Sequence changes in a minibinder against a TIGR03067 domain-containing protein

The target was a TIGR03067 domain-containing protein from Singulisphaera acidiphila. Its site combined strand residues, including Ile43, Met69, Leu71, Gln134 and Phe136, with loops bearing Glu54, Tyr67, Arg91 and Tyr93.

Target sequence: MRRYVVAILMACASLSADAPKEGASDADKAKIQGGWFTSSSQIDGGSVEVYLTEPDLIFENNELVLYGMRLGRYTLNASKTPKTMDWIIDRGYGKGTTAGIYTIKDDVLTICLAGAPGLPRPDSFTSKKGSKRQLFVYKRKL

Starting binder, 66 residues: MALAVFFFALARARSKMDEGDPDPDAEEIAEEVIEEFGIDPDEAEDLREMAADLVESLKNYRRKNR

The predicted pose of the binder on its target:
């Protein structure tokens, strides 16, 4: 009976047609949800090592949250190389949009941010002296 | 450097609490940040407010999750 041929094609077409257009960005957004611990931090070539018992940063939908305090929002674009992330801080010190790049592999999230709003987006995961870049390595678990 | 300032202040507050100070002095943390990053006096008030909010948020979080 040739019904299976039609059903298989309809199922394949249906799955393909319903795939999210922004699948890579949506997939990465889903992967980063929740809390992350700082494993290392480099600012303008200087290292700050912090071992903490609690997450430093929580991604909650489109928001950056820490200890019930909403820092602002973020956006990401996984179609870029390197993948891009913007942090949009809407109050207090650091208010503005800071351009950055990210990569996520397994339980490690690496983020490199420009030093301040209005500075150029980093093109690599480096924070050499003079760059003013902020390079963070986060881990899902200690 | 703005976000690095925030996370440095957070790390300092958490470190003080981990070392046994349950109510870190937000002004002391702000002064440490100002010295570390060479913060402009014109930005110091926003920084002090950030440090105070940060300390209070961290204390509330730890009280709830002990």
């Amino acid at each position: 009976m040739r019904r299976y041929v039609v059903a298989i094609l309809m199922a394949c077409a249906s799955l393909s047609a319903d795939a999210p257009k922004e699948g890579a960005s949506d997939a990465d957004k889903a992967k980063i949800q929740g809390g992350w611990f700082t494993s290392s931090s480099q600012i303008d070539g200087g290292s700050v090592e912090v071992y903490l018992t609690e997450p430093d940063l929580i991604f909650e939908n489109n928001e950056l949250v820490l200890y019930g305090m909403r820092l602002g929002r973020y956006t990401l674009n996984a179609s870029k190389t390197p993948k891009t992330m913007d942090w949009i801080i809407d109050r207090g010190y650091g208010k503005g949009t800071t351009a950055g790049i990210y990569t996520i592999k397994d339980d490690v999230l690496t983020i490199c941010l420009a030093g301040a709003p209005g500075l150029p987006r980093p093109d690599s995961f480096t924070s050499k002296k003079g760059s003013k870049r902020q390079l963070f390595v986060y881990k899902r678990k200690l | 450097m703005a976000l690095a300032v925030f996370f440095f202040a957070l790390a300092r507050a958490r470190s003080k609490m981990d070392e046994g100070d349950p109510d870190p002095d937000a002004e002391e943390i702000a002064e440490e940040v100002i010295e570390e990053f060479g913060i402009d006096p014109d930005e110091a008030e926003d920084l002090r407010e950030m440090a105070a909010d940060l300390v209070e948020s961290l204390k509330n979080y730890r009280r709830k999750n002990r």

All structures and binding outcomes were predicted by computer, and none was measured.

(1) Lysine in place of Ala4 and leucine in place of Phe7, both in binder helix 1, together with isoleucine in place of Tyr61 in helix 3, were predicted to improve binding over the starting design. The binder shifted on the target. Lys4 kept target Ile43 but lost Gln134, position 7 moved from target Phe136 to Val48 and Tyr67, and Ile61 kept target Glu54 but left Tyr67. Binder Asp46 gained a salt bridge to target Lys95. No single change could be credited, and the mutant became the working design.

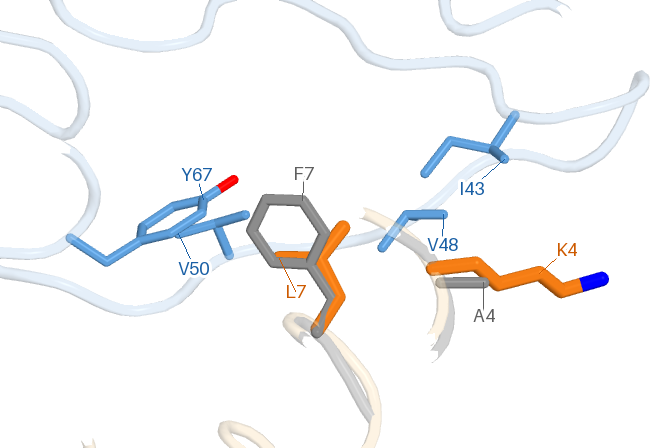
Leucine in place of Phe7 and lysine in place of Ala4 (old side chains gray, new orange) near target Ile43, Val48, Val50 and Tyr67 (blue), with the old binder overlaid on the new pose. The close-ups each come from a single predicted structure, whose polar contacts are dashed; the text goes by what most predictions agree on, which may be fewer bonds.

(2) With arginine in place of Lys64 in helix 3, the modelled interaction got stronger. The lysine had only grazed target Glu54, whereas arginine formed a salt bridge with it, probably helped by its longer reach and broad guanidinium group. The change was kept.

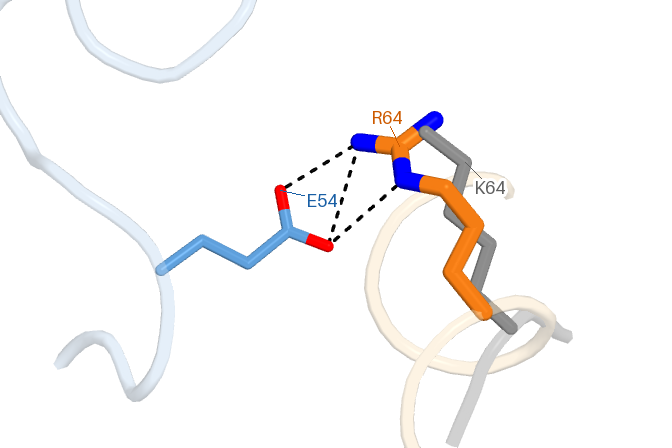
Arginine in place of Lys64, with target Glu54.

(3) Isoleucine in place of Leu3 in helix 1 was predicted to be neutral. It preserved the backbone hydrogen bond to target Gln134 and the packing against Gln134 and Phe136. Added contacts with target Ile43 and Tyr67 brought no evident advantage, and Leu3 stayed.

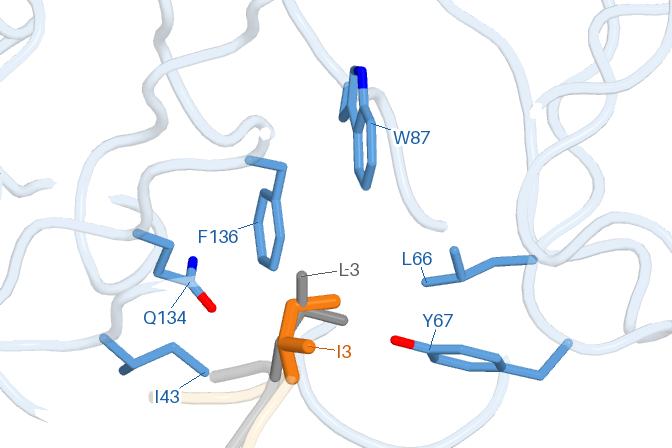
Isoleucine in place of Leu3, near target Ile43, Tyr67, Gln134 and Phe136.

(4) Valine in place of Leu3 left the modelled interaction about as strong and was not adopted. Although smaller, valine reached the same target residues as isoleucine and retained the backbone hydrogen bond, suggesting that exact side-chain size mattered little here.

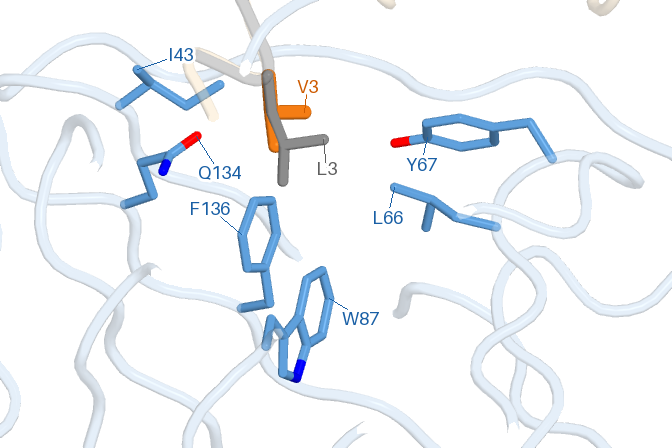
Valine in place of Leu3, near target Ile43, Tyr67, Gln134 and Phe136.

(5) Arginine in place of Asn65, at the end of helix 3, was predicted to impair binding. Asparagine had hydrogen-bonded to target Glu54, while arginine lay against target Thr53 and formed no salt bridge. A short polar side chain seemed to fit this geometry better, and Asn65 was retained.

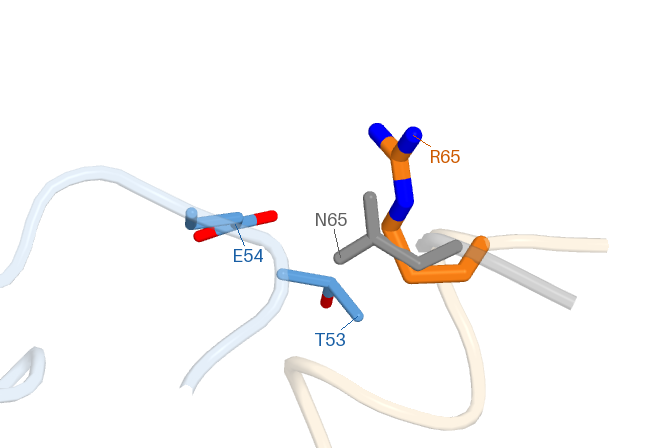
Arginine in place of Asn65, with target Thr53 and Glu54.

(6) Leucine in place of Arg64 weakened the modelled interaction. The uncharged side chain lost the salt bridge and scarcely reached target Glu54. Together with the lysine comparison, this suggested that the position needed a positive charge able to reach the carboxylate. Arg64 stayed.

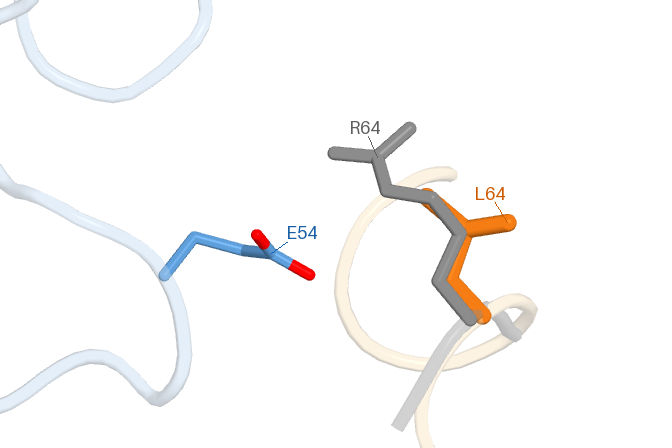
Leucine in place of Arg64, with target Glu54.

(7) Glutamine in place of Leu7 was predicted to be neutral. It still lay against target Val48 and Tyr67, also touched Val50, and hydrogen-bonded to target Ser41 and Tyr67. These bonds may only have repaid the cost of removing an amide from water. The working design kept leucine.

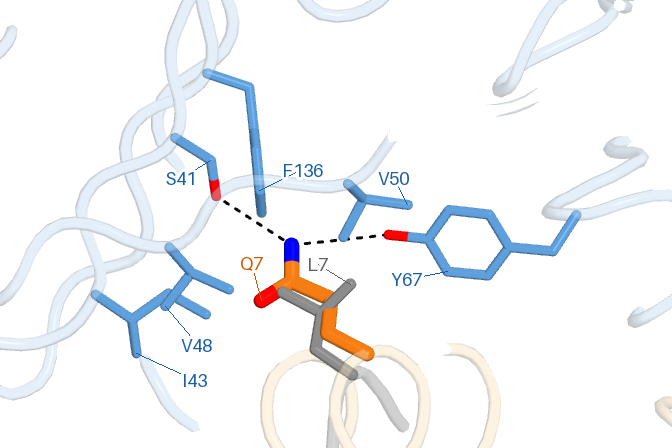
Glutamine in place of Leu7, near target Ser41, Val48, Val50 and Tyr67.

(8) Glutamine in place of Ser57 in helix 3 was predicted to be deleterious and was discarded. Both residues touched target Gly68, but only serine hydrogen-bonded to the backbone of target Tyr67. Glutamine was probably too long to place its polar group against so close a loop.

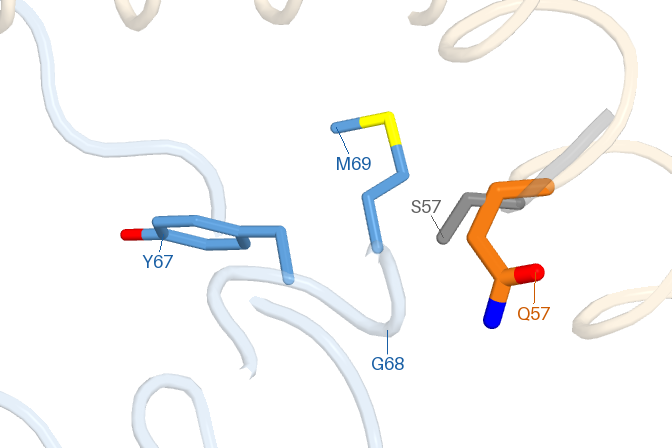
Glutamine in place of Ser57, with target Tyr67, Gly68 and Met69.

(9) With arginine in place of Met1, in the binder's N-terminal loop, the modelled interaction got weaker. Methionine had rested against target Leu71 and Ile89, with its backbone hydrogen-bonded to Thr98 and Gln134. Arginine exchanged these contacts for a backbone hydrogen bond to target Gly115. Its charge was presumably ill suited to the hydrophobic patch, and Met1 remained.

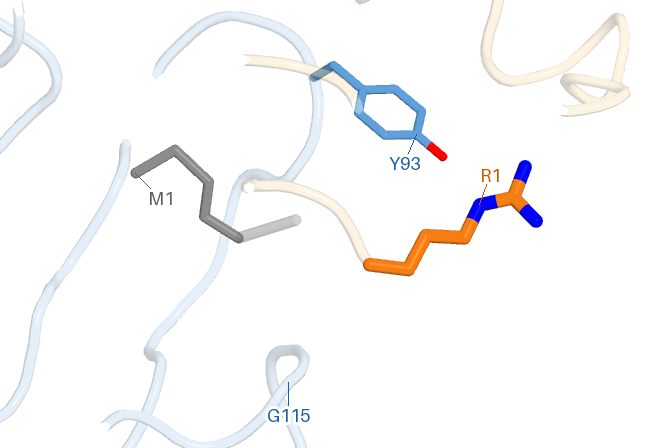
Arginine in place of Met1, with target Tyr93 and Gly115 and the old binder overlaid on the new pose.

(10) Arginine in place of Val5 in helix 1 was predicted to impair binding severely. It kept contact with target Tyr93 and even added a hydrogen bond to it. However, binder Ile39 lost that tyrosine, and binder Leu3 lost its backbone bond to target Gln134. The bulky, charged residue apparently disturbed the surrounding fit, and Val5 was retained.

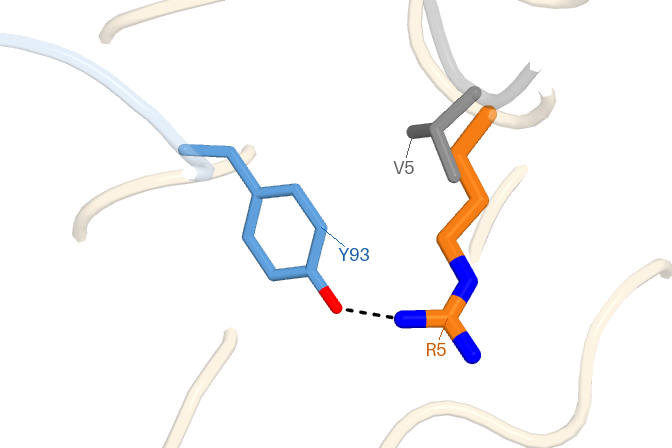
Arginine in place of Val5, with target Tyr93.

(11) Glutamate in place of Leu3 made little difference to predicted binding. It maintained the contacts with target Gln134 and Phe136, including the backbone bond, and its hydrogen bond to target Tyr67 may have helped accommodate the charge. Binder Glu49 also gained a salt bridge to target Lys95, without net benefit. Leucine again stayed.

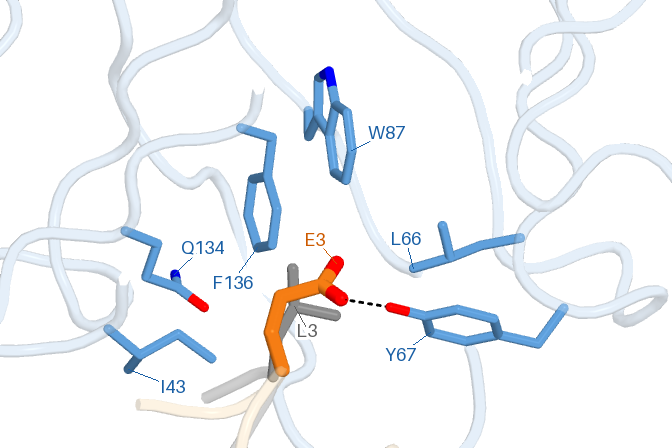
Glutamate in place of Leu3, near target Tyr67, Gln134 and Phe136.

(12) Alanine in place of Lys4, a return to the starting residue, was predicted to be neutral. Either side chain touched target Ile43, so lysine's length and charge appeared dispensable. The gain in the first mutant therefore more likely involved position 7, position 61 or both. Lys4 remained in the working design.

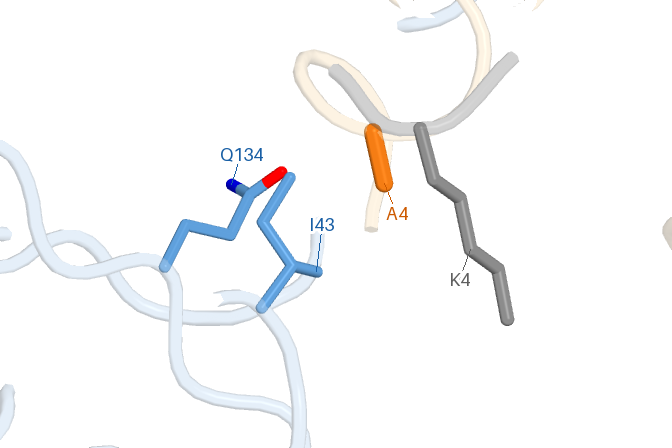
Alanine in place of Lys4, with target Ile43 and Gln134.

(13) Glutamine in place of Asp53 in helix 3 made the modelled interaction weaker. Contact with target Met69 survived, but the salt bridge to target Arg91 did not, and binder Glu49 also lost its bridge to that arginine. The two acids, one helical turn apart, may have held Arg91 in position together. Asp53 was kept.

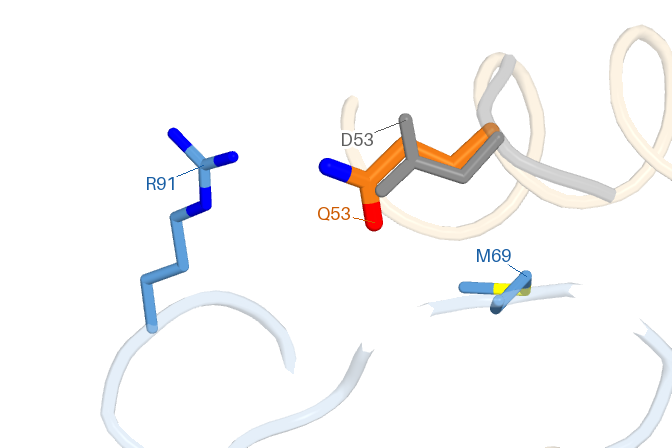
Glutamine in place of Asp53, with target Met69 and Arg91.

(14) Lysine in place of Met1, isoleucine in place of Leu58 in helix 3 and tyrosine in place of the C-terminal Arg66 were together predicted to be strongly deleterious. Like arginine before it, Lys1 gave up methionine's contacts for a backbone bond to target Gly115. Position 58 lost a marginal contact with target Leu52, and neither residue at position 66 consistently engaged the target. Losing Met1 was a plausible contributor, but the changes were not separated, and none was adopted.

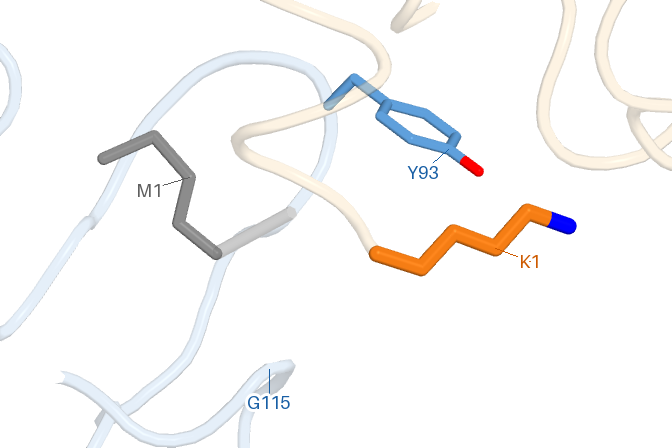
Lysine in place of Met1, with target Tyr93 and Gly115 and the old binder overlaid on the new pose.

(15) Lysine in place of Arg14 in helix 1 was predicted to be beneficial and was carried forward. Arginine had touched target Tyr51 and hydrogen-bonded to its backbone, whereas lysine lay against target Leu52. Its methylene chain may have suited that leucine, although contacts also shifted at the binder's N terminus, leaving the cause uncertain.

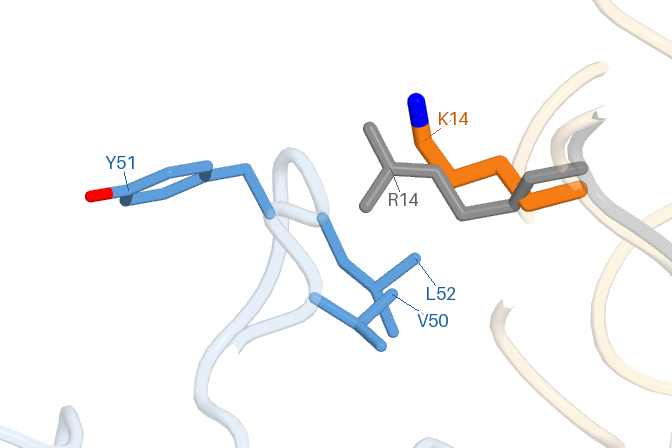
Lysine in place of Arg14, with target Val50, Tyr51 and Leu52.

(16) Isoleucine in place of Leu54 in helix 3 strengthened the modelled interaction and was kept. Both isomers touched target Met69, so the local contacts did not explain the gain. Elsewhere, binder Met1 left target Asp44 and Lys132 and settled against Leu71 and Ile89, with a backbone bond to Thr98, which may have contributed.

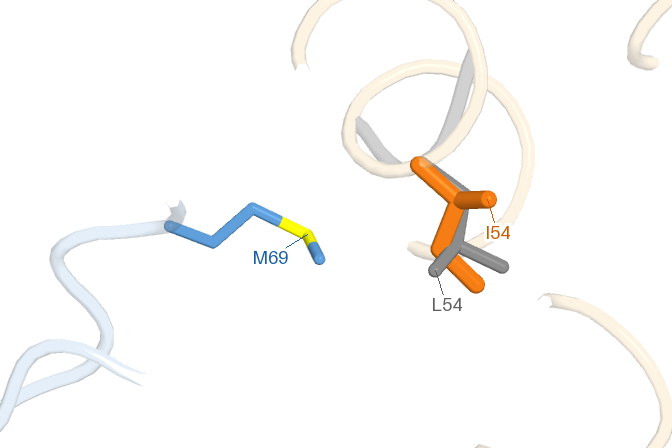
Isoleucine in place of Leu54, with target Met69.

The best design was mutant 16, which differed from the start by Lys4, Leu7, Lys14, Ile54, Ile61 and Arg64. Its predicted binding was far better than that of the starting design, and its interface was modelled with confidence.

Final binder: MALKVFLFALARAKSKMDEGDPDPDAEEIAEEVIEEFGIDPDEAEDLREMAADIVESLKNIRRRNR

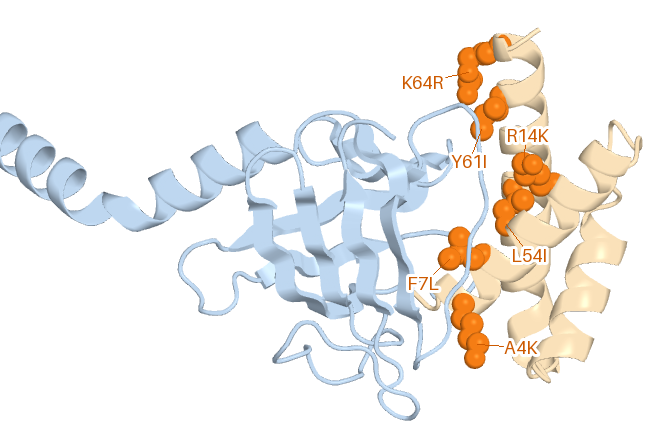
The whole final complex, with the target pale blue, the binder pale orange and side chains differing from the start as orange spheres.

Overall, the predictions favored a largely hydrophobic N-terminal segment on the binder. Met1 lay against target Leu71 and Ile89, and a compact Val5 against target Tyr93. Binder Phe6 and Leu10, neither of which was varied, covered the surface around target Tyr67. Positions 3, 4 and 7 tolerated the single changes tried, while lysine was preferred to arginine at position 14.

Along helix 3, the predictions favored matched charges and short polar groups: Asp53, alongside Glu49, for target Arg91; Ser57 for the backbone of target Tyr67; Arg64 for target Glu54; and Asn65 near target Thr53. Isoleucine was preferred at position 54, against target Met69. The changes to avoid were long, positively charged side chains at binder positions 1, 5 and 65, a longer residue at 57, and loss of charge at 53 or 64.